Swap by swap: a nanobody against the EthD protein

The surface this binder covers is a mostly nonpolar patch of the target, where parts of two helices, a short strand segment and a proline-containing loop come together, with a few charged residues among them. The target is the ethyl tert-butyl ether degradation protein EthD from Pseudomonadota, and the binder is a nanobody. The structures and the outcomes below are all computed predictions, with no experiment behind them. Residues are numbered sequentially along each chain as shown, not by an antibody scheme.

Target sequence: MINLTVLYPQPDDVEKFESDYADHIKLFHKRTGLPNDVKPYTVTRFAHGPQGKPPYYLMFSMPFDSAEALELAMTSPGMQAVAADVNRISTWGAPTVLIGQSD

Starting binder sequence: EVQLVESGGGLVQAGGSLRLSCAASGRTSSISAMGWFRQAPGKERTFVARIEVAGGSTYYADSVKGRFTISRDNAKNTVYLQMNSLKPEDTAIYYCAAGAPTYSNRMRLYWGQGTQVTVSS

Modelled complex:
Amino acid sequence: MINLTVLYPQPDDVEKFESDYADHIKLFHKRTGLPNDVKPYTVTRFAHGPQGKPPYYLMFSMPFDSAEALELAMTSPGMQAVAADVNRISTWGAPTVLIGQSD
Amino acid sequence: EVQLVESGGGLVQAGGSLRLSCAASGRTSSISAMGWFRQAPGKERTFVARIEVAGGSTYYADSVKGRFTISRDNAKNTVYLQMNSLKPEDTAIYYCAAGAPTYSNRMRLYWGQGTQVTVSS
């Protein structure tokens, strides 16, 4: 299984970030054509860490069954528009984009 | 679950044209994109063209740009590949693919059985 992961740094204004992120998710469903109740991703918010405030506030993770499925998504114009929007909403630091393989 | 059936392959002279069709059935409401891949003898399967369900945006491999056109009939859940100006190097098994989440919410490519396209010089 291959995971596309986006990590957002801690925002100075959490309320503004959450509003922007909600709009970002609306864009995701609009550009992928997925119904609003079909969510092939998880969103994790980091409230606490063992060393105090964690370096990331929010993690988006989207699993793919194959490299071909990921490649089709990464080259799609809709997903490219979503990827560009990540930069619009992550104004408190550059987002970290990771492609990982899990067993 | 999504099932895909290709048709329209065959033998054609270089410079000729073919139109491939792919009909989707099953859980088609969650399909986000459909497209075509091809596999030449002894080679890996490679991307050819894609059409997105939302908005109809298309994307092509460089090797087929300007010669191939992908289109979709929304009412029939059917995608087409119009192949013009065919070259012997276009000879391959052409596979229809559909991107959709599984019931366990992972993104998967579903594959058809393939249709042979042979371009003779």

In the starting model, the binder's third loop (CDR3) did much of the work. Its Pro101 sat against the target's Leu34, Val38 and Pro40. Met107 reached Pro40, Met62 and Phe64, while its backbone hydrogen-bonded to the backbone of Pro63 and Asp65. Arg106 and Arg108 both formed salt bridges with Asp65, and Leu109 lay against Glu68 and Ala69. From the second loop (CDR2), Arg50, Glu52, Ser57 and Tyr59 covered the stretch from Leu72 to Gly78. The first loop (CDR1) sat close to the target's Leu34.

The first candidate was Ser30Thr, in CDR1. Its effect on target engagement was a predicted improvement over the starting design, so it was carried forward. Ser30 had only grazed the target's Leu34, whereas Thr30 made contact with Val38. The extra methyl group probably helps, since it gives a nonpolar neighbor something to touch.

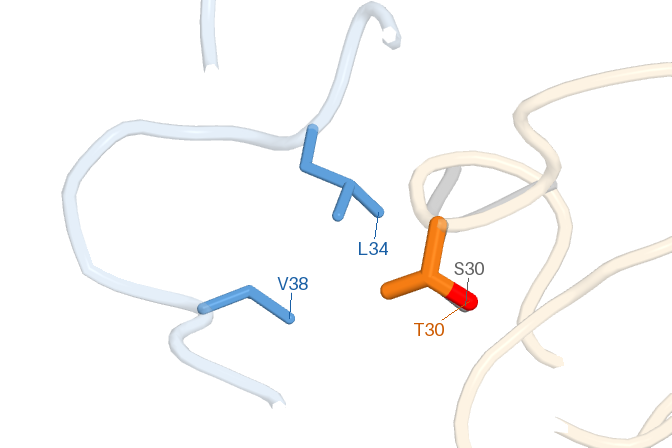
Close-up of Ser30Thr, with the old side chain in gray, the new one in orange and the target's Leu34 and Val38 in blue. Only one of the repeated predictions is pictured each time, with dashes for its possible hydrogen bonds; the text goes by what most predictions agree on, which may be fewer bonds.

The next candidate was Leu109Ser, in CDR3. After this swap, the binder is predicted to bind much more loosely, so the best design so far stayed as it was. Leu109 had rested on the target's Glu68 and Ala69; with Ser109 the model no longer settled on a trustworthy placement. A likely reason is that a small polar side chain can't replace the nonpolar contact leucine made.

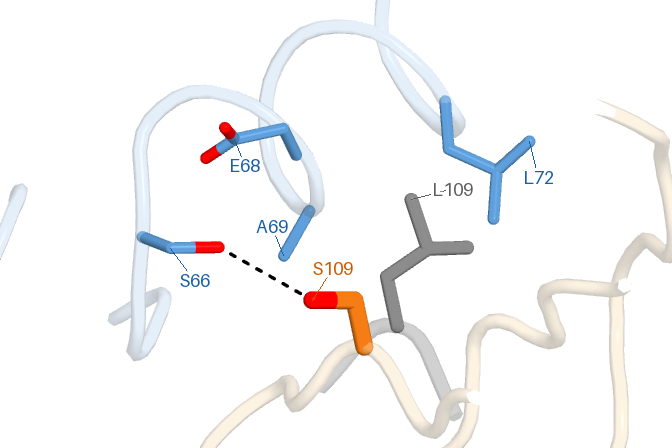
Close-up of Leu109Ser, with the target's Ser66, Glu68, Ala69 and Leu72 drawn.

Then came Met107Phe, also in CDR3. It yields a binder that, compared with the best design so far, is predicted to grip the target far less firmly, and it was dropped. Met107 had touched Pro40, Met62 and Phe64 of the target; for Phe107 there was no reliable pose to read contacts from. Perhaps a rigid aromatic ring fits poorly where a flexible methionine chain sat.

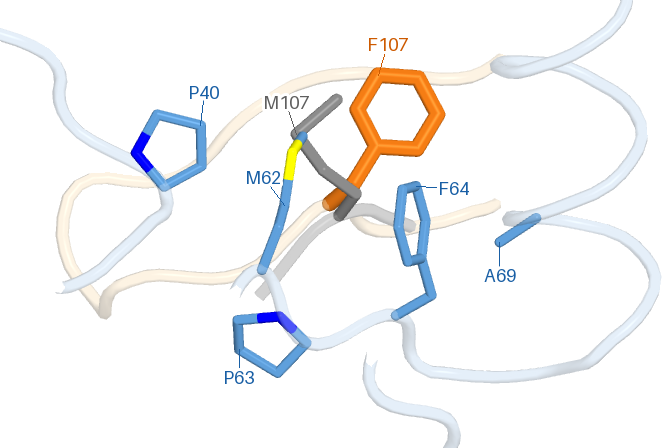
Close-up of Met107Phe, with the target's Pro40, Met62, Pro63, Phe64 and Ala69 drawn.

The following candidate was Ala54Val, in CDR2. Its predicted effect on target engagement was an improvement over the best design so far, and it was kept. Ala54 had been near the target's Lys30, Arg31, Thr32 and Gly33 with only glancing contact. Val54 sat firmly against Arg31, plausibly because its larger side chain can reach the carbon-rich part of that arginine.

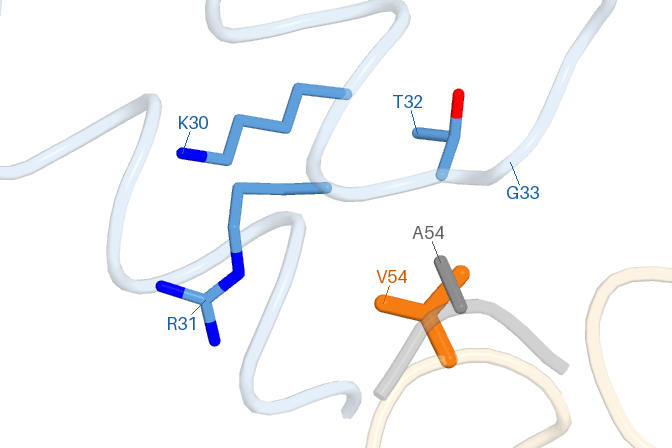
Close-up of Ala54Val, with the target's Lys30, Arg31, Thr32 and Gly33 drawn.

Arg108Ser, in CDR3, was next. After this swap, the binder is predicted to bind about as before, and the best design so far was left unchanged. Arg108 had paired with the target's Asp65 through a salt bridge. Ser108 gave up that charge pairing but still hydrogen-bonded to Asp65. The binder's Arg106 also pairs with Asp65, which may be why losing one positive charge cost so little.

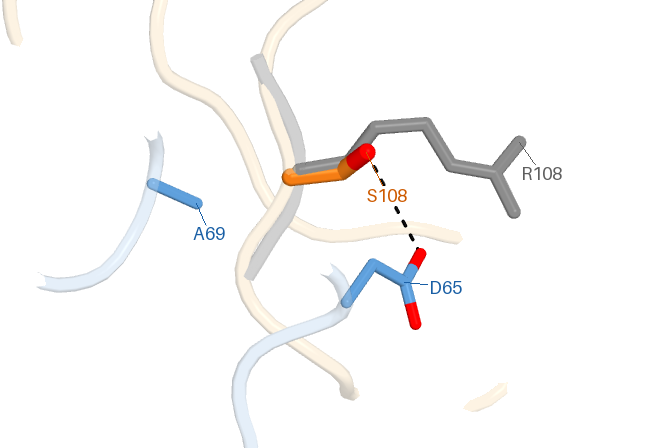
Close-up of Arg108Ser, with the target's Asp65 and Ala69 drawn.

Gly99Leu, near the start of CDR3, followed. It yields a binder predicted to grip the target more firmly than the best design so far, so it was carried forward. Gly99 had no side chain and only brushed the target's Leu72; Leu99 lay against Ala69, Leu72 and Ala73. Nearby, the binder's Pro101 gained contact with Pro40, while Ala33 let go of Leu72. The likely gain is nonpolar surface placed on a nonpolar stretch of helix.

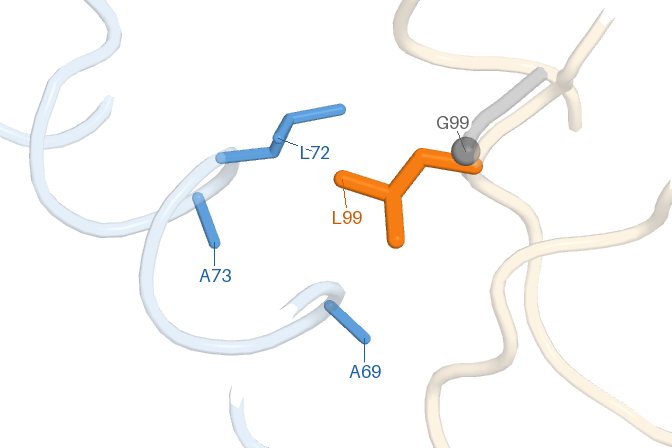
Close-up of Gly99Leu, with the target's Ala69, Leu72 and Ala73 drawn.

The next candidate joined two swaps, Ser32Met/Glu52Val, in CDR1 and CDR2. The pair's predicted effect on target engagement was an improvement over the best design so far, and both were kept. Ser32 had barely met the target's Thr32, while Met32 covered Thr32 and Leu34. Val52 held the same two neighbors as Glu52, Ser76 and Pro77. Elsewhere, Arg50 lost a hydrogen bond to Thr75 and Tyr59 lost Pro77. The added nonpolar surface may outweigh those losses, but the two swaps were never separated, so neither can claim the credit.

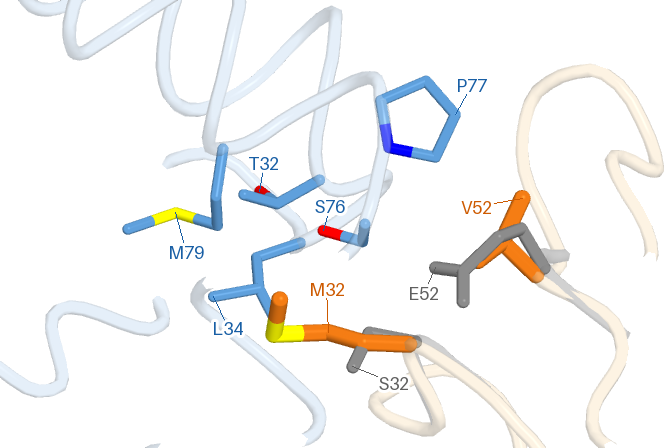
Close-up of Ser32Met/Glu52Val, with the target's Thr32, Leu34, Ser76, Pro77 and Met79 drawn.

Ser29Ala, in CDR1, came next. After this swap, the binder is predicted to bind about as before, and it was not adopted. Both Ser29 and Ala29 sat at the fringe, just grazing the target's Gly33 and Pro35. The serine hydroxyl made no listed contact there, so its removal probably had little to disturb.

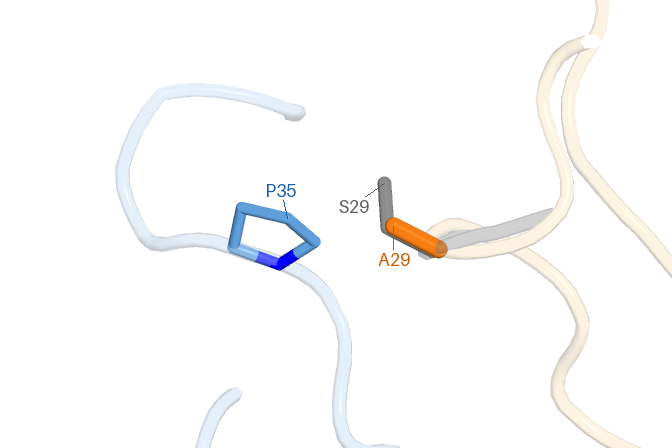
Close-up of Ser29Ala, with the target's Pro35 drawn.

Then Pro101Phe, in CDR3. It yields a binder that is predicted to grip the target far less firmly than the best design so far, and it was set aside. Pro101 had touched the target's Leu34, Val38 and Pro40. Phe101 kept Val38 and Pro40 and added Lys39, but lost Leu34, and the binder's Asn105 lost its own contact with Lys39. A large ring may simply be too bulky where a compact proline fitted.

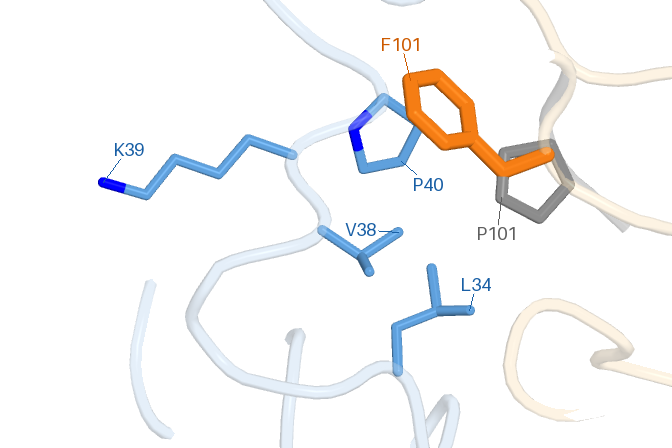
Close-up of Pro101Phe, with the target's Leu34, Val38, Lys39 and Pro40 drawn.

The next candidate returned to position 107 with Met107Tyr. Its predicted effect on target engagement was a reduction relative to the best design so far, so methionine stayed. Tyr107 kept every contact Met107 had made: Pro40, Met62 and Phe64, plus the backbone hydrogen bonds with Pro63 and Asp65. The one listed loss was between the binder's Met32 and the target's Leu34. That hardly explains the drop, though a rigid ring suiting this spot poorly would fit both aromatic swaps tried here.

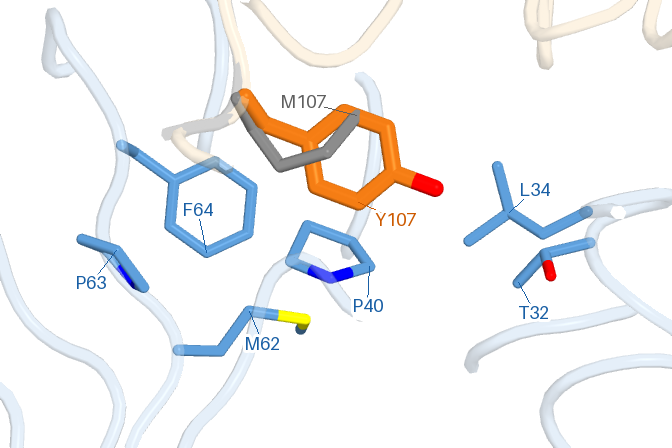
Close-up of Met107Tyr, with the target's Thr32, Leu34, Pro40, Met62, Pro63 and Phe64 drawn.

Leu109Met revisited another CDR3 position. After this swap, the binder is predicted to bind about as before, and leucine was retained. Met109 held the target's Glu68 and Ala69 and added Leu72, while the binder's Arg45 gained a salt bridge with Glu68. Those extras brought no clear predicted benefit. Unlike serine, methionine is nonpolar and of similar size to leucine, which probably explains why it was tolerated.

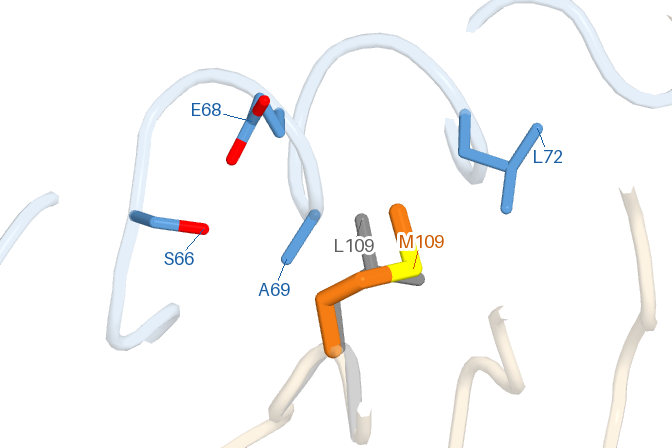
Close-up of Leu109Met, with the target's Ser66, Glu68, Ala69 and Leu72 drawn.

Arg106Leu, in CDR3, was next. It yields a binder predicted to grip the target just as firmly as the best design so far, and it was not carried forward. Arg106 had touched Met1 and Pro63 and formed a salt bridge with Asp65. Leu106 lost the salt bridge but kept Met1 and Pro63, and also lay against Phe64 and Asp65. New nonpolar contact may have made up for the lost charge pairing.

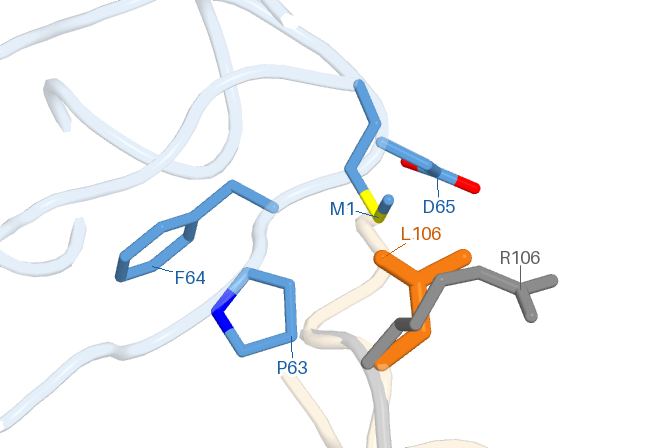
Close-up of Arg106Leu, with the target's Met1, Pro63, Phe64 and Asp65 drawn.

Leu99Asp then changed the residue introduced earlier at position 99. Its predicted effect on target engagement was a large reduction relative to the best design so far, and it was rejected. Where Leu99 had lain firmly against the target's Ala69, Leu72 and Ala73, Asp99 only skimmed them. Arg50, Tyr59 and Arg106 each gained a contact, evidently not enough to compensate. A charged side chain likely pays a price for facing this nonpolar surface.

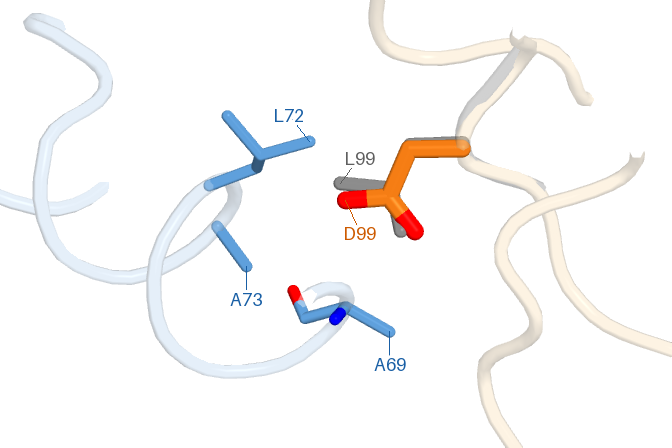
Close-up of Leu99Asp, with the target's Ala69, Leu72 and Ala73 drawn.

The next candidate was another pair, Ser29Val/Met107Tyr. After these swaps, the binder is predicted to bind less tightly than the best design so far, which remained in place. Val29 made firmer contact with the target's Pro35, and Tyr107 again kept the contacts of Met107. Met32 lost Leu34, however, and Val52 lost both Ser76 and Pro77. Met107Tyr alone had also been predicted to weaken binding, so Val29 at least didn't rescue it; its own effect remains unknown.

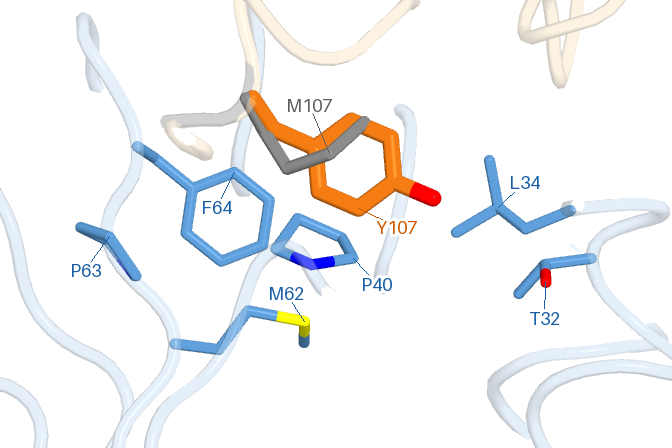
Close-up of Met107Tyr in the Ser29Val/Met107Tyr pair, with the target's Thr32, Leu34, Pro40, Met62, Pro63 and Phe64 drawn.

Ser57Ala, in CDR2, followed. It yields a binder predicted to grip the target just as firmly as the best design so far, and serine was kept. Ser57 and Ala57 both rested on the target's Pro77. Around them, Arg50 gained a hydrogen bond to Thr75 and Tyr59 gained Pro77, while Val52 lost it. The hydroxyl is probably dispensable against a nonpolar proline.

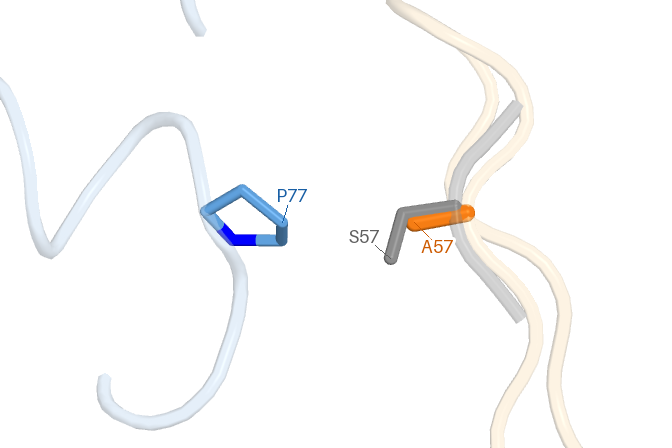
Close-up of Ser57Ala, with the target's Pro77 drawn.

Leu99Tyr came next. Its predicted effect on target engagement was a reduction relative to the best design so far, so Leu99 stayed. Tyr99 still touched Ala69, Leu72 and Ala73, and even added a hydrogen bond to the backbone of Ala69. But Arg50 lost its hydrogen bond to the backbone of Thr75, and Val52 lost Ser76 and Pro77. The larger, partly polar ring may suit this spot less well than leucine.

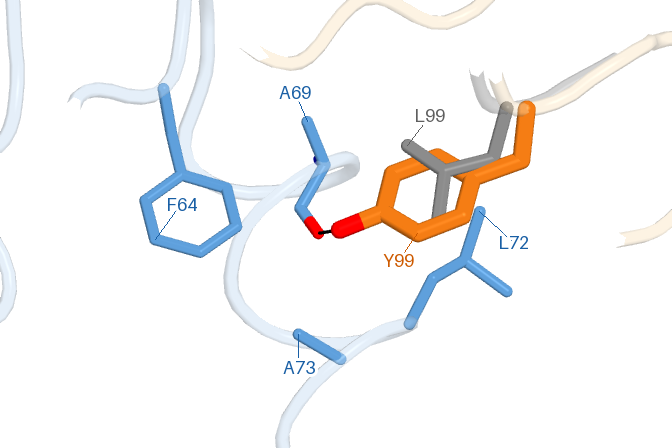
Close-up of Leu99Tyr, with the target's Phe64, Ala69, Leu72 and Ala73 drawn.

Another CDR3 candidate was Asn105Leu. After this swap, the binder is predicted to bind about as before, and it was not adopted. Leu105 touched the same target residues as Asn105, Lys39 and Pro40, and Arg106 gained contact with Asp65. With the contacts so similar, the side chain's polarity seems to matter little here.

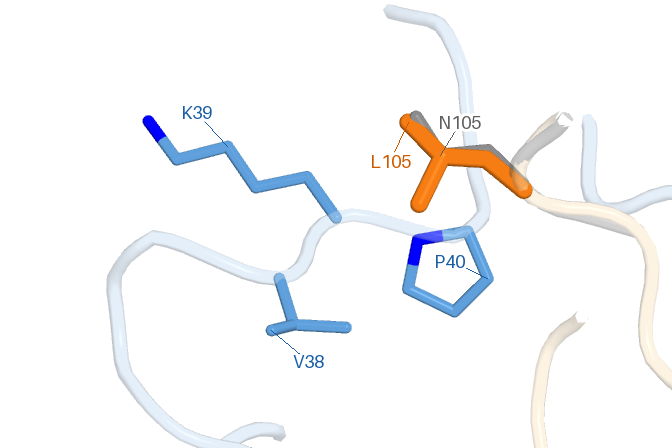
Close-up of Asn105Leu, with the target's Val38, Lys39 and Pro40 drawn.

The overall best was therefore the design carrying Ser30Thr, Ala54Val, Gly99Leu and Ser32Met/Glu52Val, predicted to bind much more tightly than the starting binder.

Final binder sequence: EVQLVESGGGLVQAGGSLRLSCAASGRTSTIMAMGWFRQAPGKERTFVARIVVVGGSTYYADSVKGRFTISRDNAKNTVYLQMNSLKPEDTAIYYCAALAPTYSNRMRLYWGQGTQVTVSS

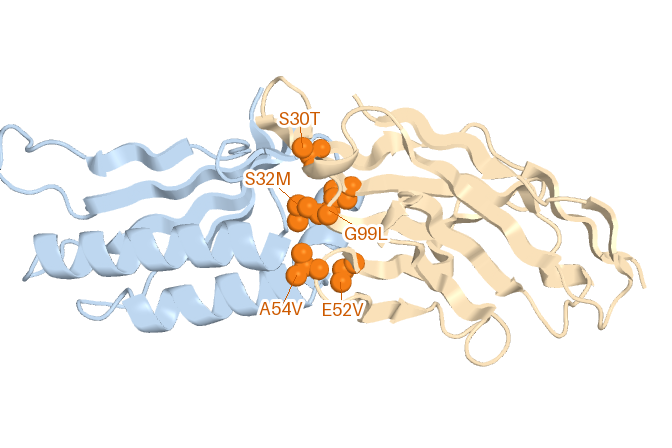
The whole final complex, with the target in pale blue, the binder in pale orange and the side chains that differ from the start as orange spheres.

So what does this target want from a binder? The predictions favor nonpolar side chains of the right shape. Position 99 is the clearest case: leucine against Ala69, Leu72 and Ala73 beat glycine and tyrosine, and aspartate did far worse. Position 109 wants a sizeable nonpolar residue, leucine or methionine, and not serine. Position 107 favors methionine over phenylalanine or tyrosine, and position 101 favors compact proline over phenylalanine. At the edges, Thr30 against Val38 and Val54 against Arg31 were small additions that were each predicted to help. Met32 and Val52 did so as a pair, with their shares unresolved.

Asp65 can pair with a positive charge, but replacing either Arg106 or Arg108 alone cost little in the predictions; replacing both was never tried, so keeping at least one is the cautious choice. Positions 29, 57 and 105 tolerated the single swaps tried and look like places to adjust other properties. The main things to avoid are a negative charge at 99, a small polar residue at 109, and aromatic rings at 99, 101 or 107, even when the modelled contacts look intact.